Q: The target is hypoxanthine phosphoribosyltransferase from Chloroflexota: MNGDIERVLIDEGALAAKVKELAAQISDAYRGVDELVMVCILNGAFRFTADLEAHLSVPYNIDFMSLSSYPTASTKATGEVRVLLDVKNSLHGKHVLIVEDIIDTGYTLNYLYQMLGTKHPASLRSCVMVSKTEMREINIHPDWIGFHVPNEWLVGYGLDWHNRYRMLPYIGVLKPAVYSS

The starting minibinder is: GRRRRDRDDDDDDEEDEEDQEKLKKELQKLLRRLRKRRRNGISDEEFQALMKEVIELMEEFFDDDDDDDRRRRR

Here is the predicted structure of the unmutated complex.
């Protein structure tokens, strides 16, 4: 185990099993839909999206989005959140699924709902691998949640600290000494 | 580098769109490679190399973001 990791929170096997479960539920929910568009929120959700698609049994496409900063109550008021990478293709009339690695306060997901909603999709839902459920500051609920997790600094499976640890095959708790200064 | 961040200029929008289209094409290509390797078997080393390519590609298109990890704390 990496020396910066306090403990493994969600091991590789548990992640794989959950991805299969979520993909089956998503496939069932979108049965008969002409096109599901998964919007992968970079960088953190790339691995999760790639693993989900391996188990989907409905037609789908993948598009990508990236934001410049985390939406907060402050950044929402100042307008500082910027879309660094926007979806390429029209979402009008399509069924859209946001795929995100983590939710805590809910402001990012709320921003994504508002922004993607202006593109007039036929439906707009979300799937999040991990939820710091007790950290919500607004009343918002992803349509699918992989795991409910404690308020710890999580890394691995796409989650990072300063763009490090994303490659870990598990989700681990980063030692406080690494990120506390 | 040709993926440097632009500063206020009237031509920036065209270059940004071309760069974003190129980025999306490369990301789609990486997904296709991952699909192919999964069908044929993928080693931990091969997967790590692919994920490193994704990270490096994103770094080429976007400068360092010293606030990348705040999303996870908030």
């Amino acid at each position: 185990m990496n020396g910066d990791i306090e403990r493994v929170l969600i091991d590789e096997g548990a992640l794989a099993a959950k991805v299969k479960e979520l993909a089956a539920q998503i496939s069932d929910a979108y049965r008969g839909v002409d096109e599901l568009v998964m919007v992968c929120i970079l960088n953190g959700a790339f691995r999760f999206t790639a693993d989900l698609e391996a188990h989907l049994s409905v037609p789908y496409n993948i598009d990508f989005m990236s934001l410049s900063s985390y939406p907060t109550a402050s950044t929402k008021a100042t307008g500082e959140v910027r879309v660094l990478l926007d979806v390429k293709n029209s979402l009008h009339g399509k069924h859209v699924l946001i795929v995100e690695d983590i939710i805590d306060t809910g402001y990012t997901l709320n921003y994504l709902y508002q922004m993607l909603g202006t593109k007039h999709p036929a439906s707009l839902r979300s799937c999040v691998m991990v939820s710091k459920t007790e950290m919500r500051e607004i009343n918002i609920h992803p349509d699918w949640i992989g795991f409910h997790v404690p308020n710890e600094w999580l890394v691995g499976y796409g989650l990072d600290w300063h763009n490090r640890y994303r490659m870990l095959p598990y989700i681990g708790v980063l030692k406080p000494a690494v990120y506390s200064s | 580098g040709r993926r440097r961040r632009d500063r206020d200029d009237d031509d920036d929008d065209e270059e940004d769109e071309e760069d974003q289209e190129k980025l999306k094409k490369e990301l789609q290509k990486l997904l296709r490679r991952l699909r192919k390797r999964r069908r044929n078997g993928i080693s931990d080393e091969e997967f790590q190399a692919l994920m490193k390519e994704v990270i490096e590609l994103m770094e080429e298109f976007f400068d360092d973001d010293d606030d990348d990890d705040r999303r996870r704390r908030r």

Where does it sit?

A: Its first two helices cover a hydrophobic patch around the target's F46, I62 and F64, bordered by charged residues including R47, D51, E53 and K88. Its third helix reaches nearby target loops. All structures and binding effects here are computed, not measured.

Q: What does L27→R/L31→M do in the binder's first helix?

A: L27 rests against the target's F64, and L31 against its F46, A50, I62 and F64. With both mutations, computed binding drops sharply, and no reliable pose emerges. Burying arginine's charge is a plausible cause, but the two effects cannot be separated.

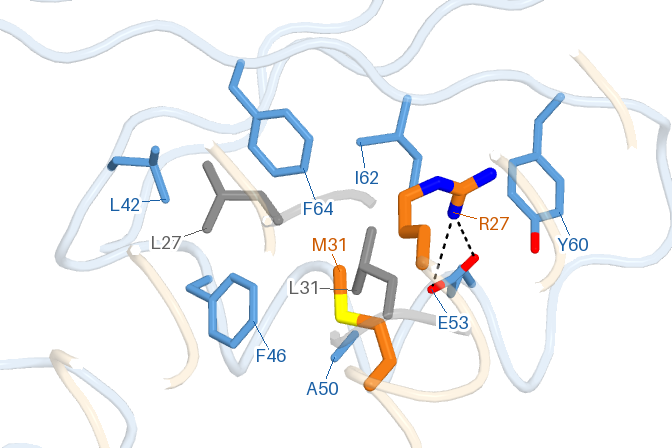
L27→R/L31→M near the target's F46, I62 and F64, with old side chains gray, new ones orange and target residues blue. Here and below, any dashes link polar atoms that lie close in one sampled model; the text follows the consensus of the predictions, so the two can differ.

Q: And R38→F, further along that helix?

A: R38 forms a salt bridge with the target's D51, hydrogen-bonds to its A50 backbone and touches A54. This design ranks worse than the start. The binder sits differently, with phenylalanine against the target's R47, probably because the ring cannot replace those polar links.

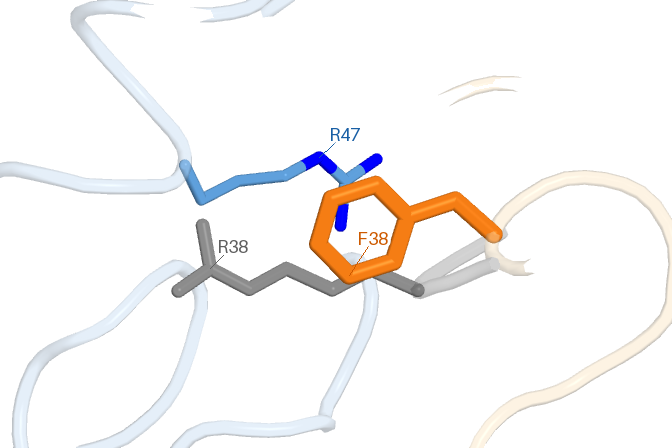
R38→F beside the target's R47, with the old binder overlaid on the new pose.

Q: What about M51→K/D65→L?

A: M51, in the second helix, nestles among the target's F46, R47 and M167, while D65, in the third, only grazes its S68. The pair is predicted to weaken binding greatly, leaving no dependable pose. Lysine in a greasy spot beside an arginine is the likelier culprit, though neither mutation appears alone.

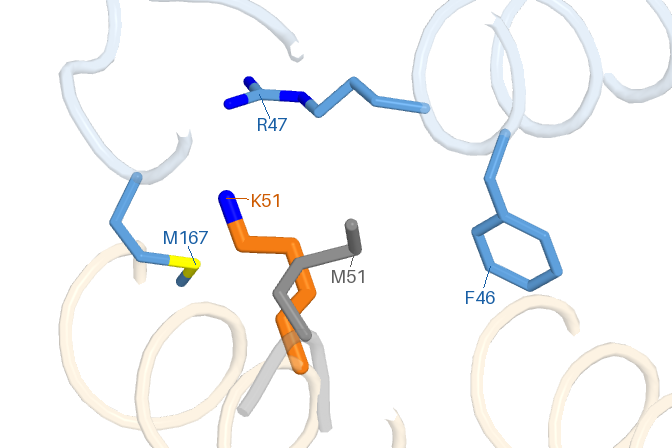
M51→K overlaid on the earlier pose, among the target's F46, R47 and M167.

Q: How does R72→Y fare in the third helix?

A: R72 touches the target's W153 and L159 and hydrogen-bonds to its backbone at L154 and D160. Computed binding is about unchanged, so the start remains the best design so far. The pose shifts and tyrosine finds no lasting partner, suggesting those contacts contribute little.

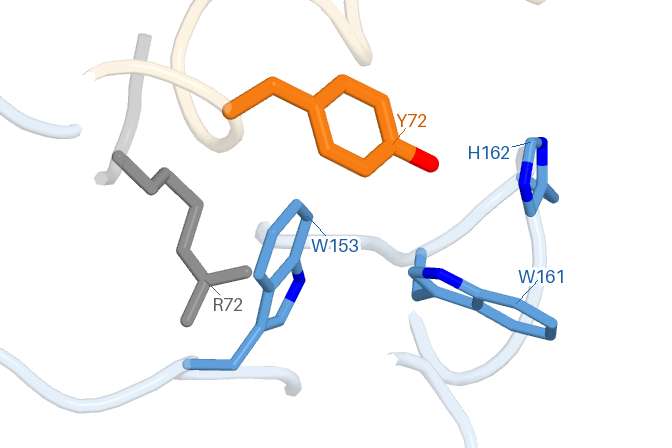
R72→Y near the target's W153, W161 and H162, with the old binder overlaid on the new pose.

Q: What happens with E59→Q/R70→K?

A: E59, in the second helix, hydrogen-bonds to the target's N163; the binder's R70 has no consistent partner. The design ranks about level and is not kept. Glutamine lies against N163, lysine stays free, and the binder's F62 picks up the target's S66. Both swaps are chemically mild, which may explain the tolerance.

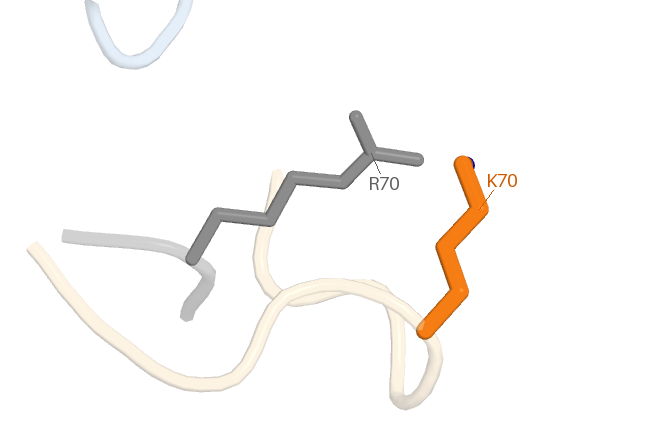
R70→K, with no target residue close enough to draw.

Q: And L27→Q/R35→E?

A: In the first helix, L27 meets the target's F64, and R35 forms a salt bridge with its E53. The modelled interface deteriorates badly, and the binder cannot be placed with confidence. Glutamine brings polarity to a hydrophobic contact, and glutamate could repel E53; either or both may be responsible.

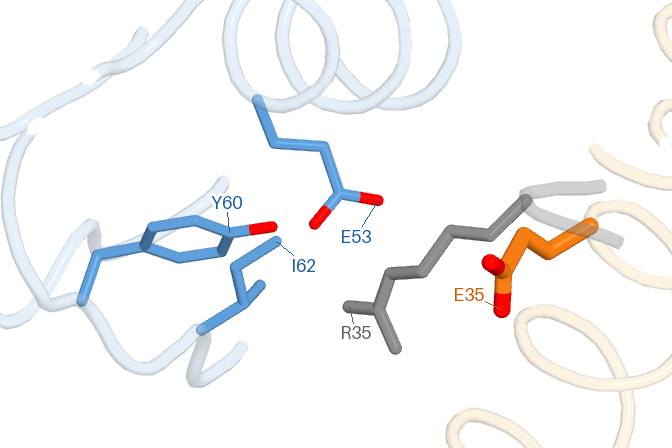
R35→E overlaid on the earlier pose, near the target's E53, Y60 and I62.

Q: What does L27→W do alone?

A: It replaces the same leucine against the target's F64, and the design ranks far worse. No convincing pose results. Since tryptophan is hydrophobic too, its bulk is the probable problem.

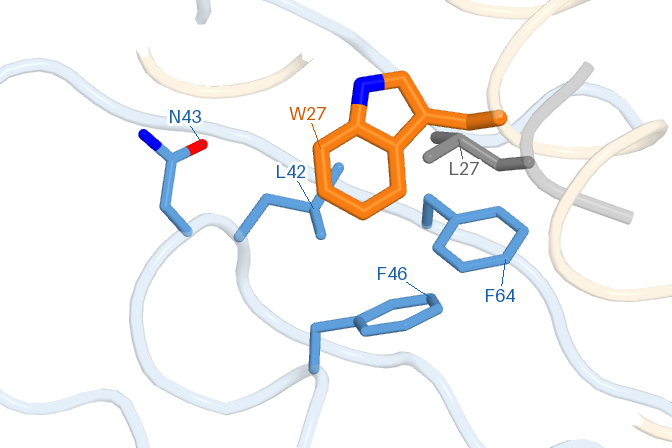
L27→W near the target's L42, N43, F46 and F64.

Q: How about L27→I/E59→Q?

A: The original residues contact the target's F64 and N163, respectively. Computed binding goes down. Isoleucine still touches F64, glutamine hydrogen-bonds to the N163 backbone, and the binder's R38 and F62 add packing with the target's D51 and L85, so the contacts do not explain the loss. Because E59→Q is tolerated alongside R70→K, suspicion falls on isoleucine's branching near the backbone.

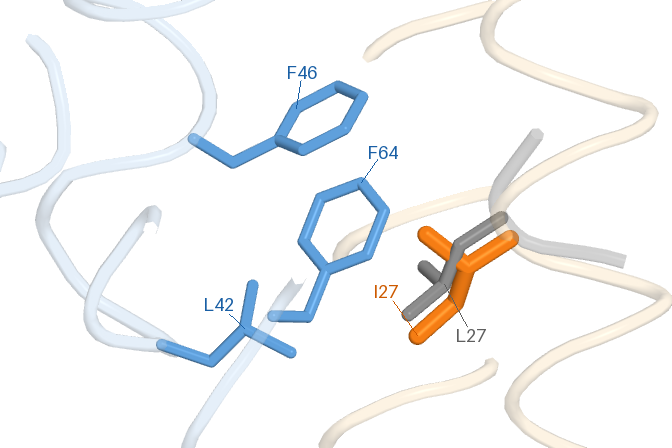
L27→I beside the target's L42, F46 and F64.

Q: What follows from E21→Y?

A: E21, in the first helix, makes a salt bridge with the target's K88. The mutation is predicted to weaken binding. Tyrosine still leans on K88, but that apparently cannot make up for the lost charge pairing.

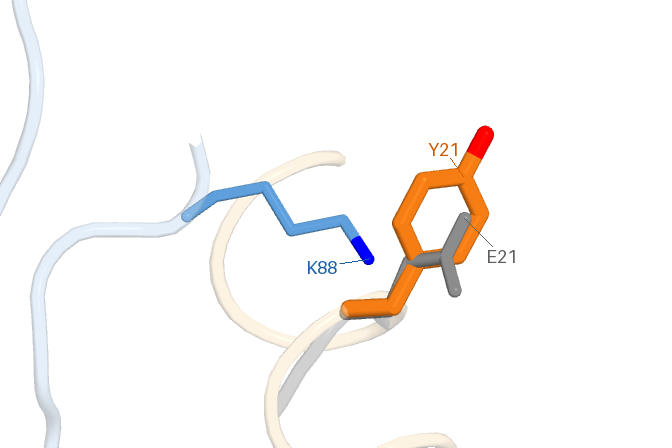
E21→Y beside the target's K88.

Q: And M58→L?

A: M58, in the second helix, lies against the target's L42 and N43. Computed binding goes up markedly, making this the best design so far. Leucine keeps both partners. Elsewhere, the binder's F62 gains the target's S66, while its L31 loses the target's A50 and its E59 loses the hydrogen bond to the target's N163. These shifts hardly explain so large a gain; perhaps the less flexible leucine fits more snugly.

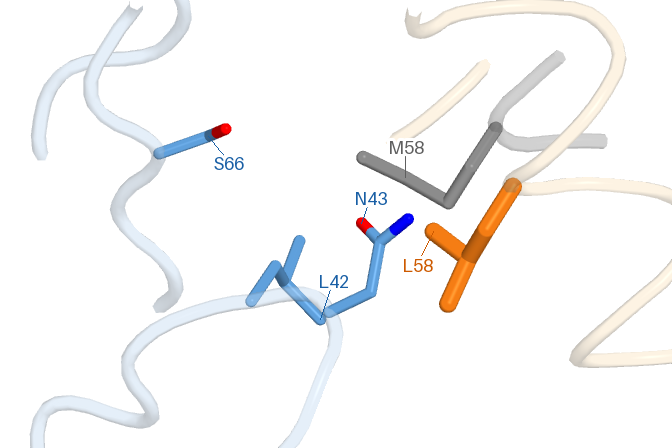
M58→L near the target's L42, N43 and S66.

Q: With L58 carried forward, what does K24→Y/I55→F do?

A: K24, in the first helix, touches the target's L85 and K88 and hydrogen-bonds to its D86 backbone. I55, in the second, meets the target's R166 and M167. The modelled interface improves, and both mutations join the best design so far. Tyrosine contacts the target's F64 and K88 and hydrogen-bonds to N89, phenylalanine retains R166 and M167, and the binder's L31 gains packing against F64. The rings may cover the patch's edges more fully, but neither can be credited separately.

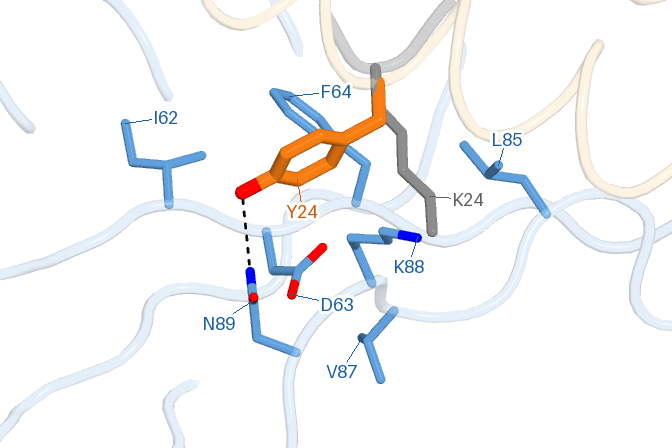
K24→Y among target residues including F64, L85, K88 and N89.

Q: What about R73→S on that background?

A: R73, in the third helix, now rests on the target's Y70. The ranking hardly moves. Serine just brushes the target's D104, and the binder's E21 loses its salt bridge to the target's K88, so that bridge may be dispensable here.

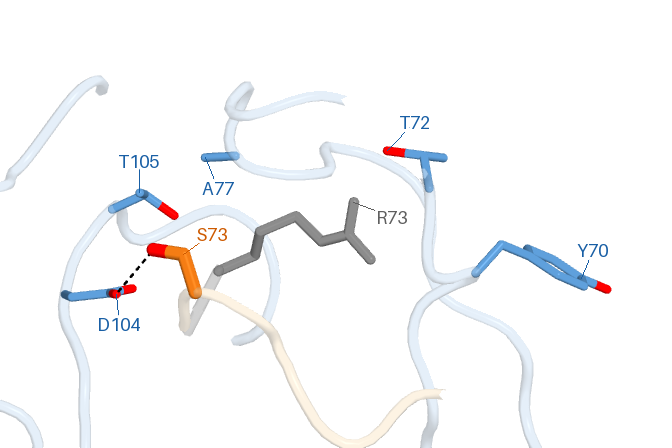
R73→S near the target's Y70, D104 and T105.

Q: And R73→Y instead?

A: Starting again from arginine against the target's Y70, computed binding holds steady. Tyrosine settles against the target's D104. With small and aromatic replacements both tolerated, this position seems to matter little, and neither is kept.

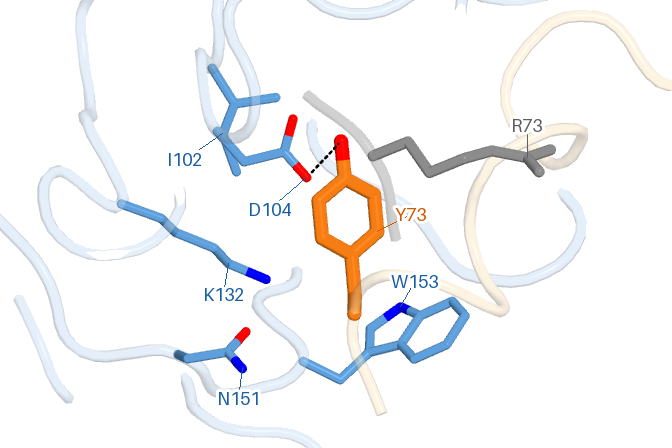
R73→Y near the target's D104 and W153, with the old binder overlaid on the new pose.

Q: How does F47→Y compare?

A: F47, in the binder's second helix, lies against the target's R47. The design ranks about the same, so phenylalanine stays. Tyrosine hydrogen-bonds to the target's D51 instead, possibly an even trade.

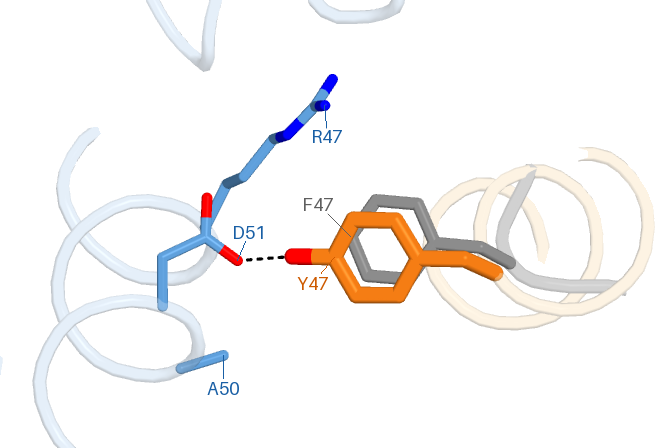
F47→Y beside the target's R47, A50 and D51.

Q: What does E59→N change?

A: E59 now simply touches the target's N163. Predicted binding is much the same, and the mutation is not carried forward. Asparagine hydrogen-bonds to N163, perhaps gaining little over bonding with water.

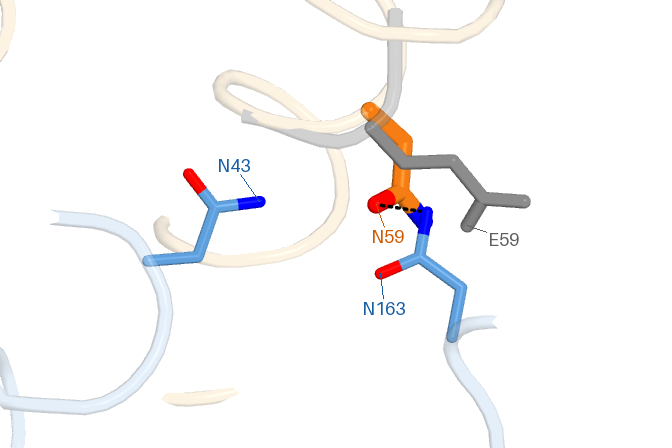
E59→N near the target's N43 and N163.

Q: And R71→Y?

A: R71, in the third helix, contacts the target's W161. The modelled interface is about as good as before, and arginine stays. Tyrosine has no persistent contact, again suggesting that this end contributes little.

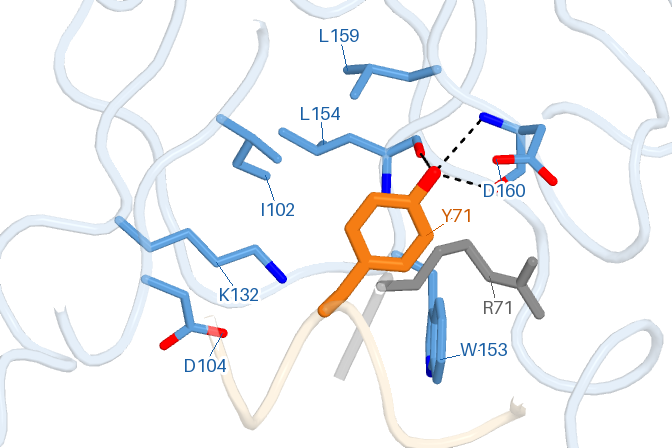
R71→Y with target residues including W153, L159 and D160.

Q: Which design is best overall?

A: The one carrying K24→Y/I55→F/M58→L, which ranks far better than the start and has a confidently predicted interface: GRRRRDRDDDDDDEEDEEDQEKLYKELQKLLRRLRKRRRNGISDEEFQALMKEVFELLEEFFDDDDDDDRRRRR

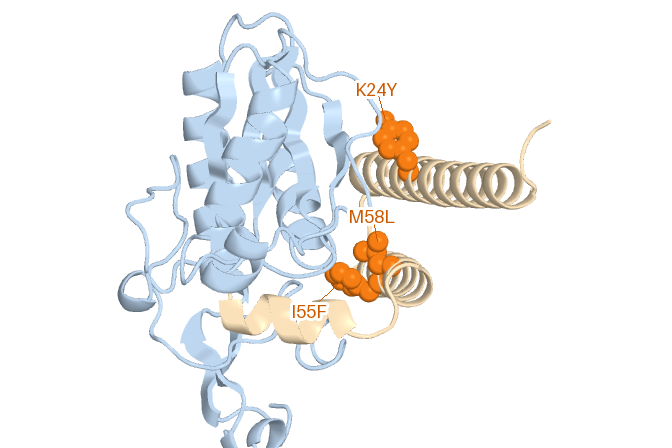
The whole final complex, with the target pale blue, the binder pale orange and the mutated side chains as orange spheres.

Q: What does this target want from a binder?

A: The predictions favor a hydrophobic face, formed by the binder's L27, L31, M51 and V54, over the target's F46 and F64. They prefer leucine at binder position 27 and, most clearly, at 58, against the target's L42 and N43. The binder's aromatic Y24 and F55 are favored as a pair.

Around that core, the favored design matches charges: binder R38 with target D51, binder R35 with target E53 and, less certainly, binder E21 with target K88. Binder position 47 accepts phenylalanine or tyrosine, 59 accepts similar polar residues, and 70 to 73 seem largely indifferent. The predictions argue against a bulky ring at 27, against aromatics at 21 or 38 and, from paired mutations only, against charged or polar side chains in the core.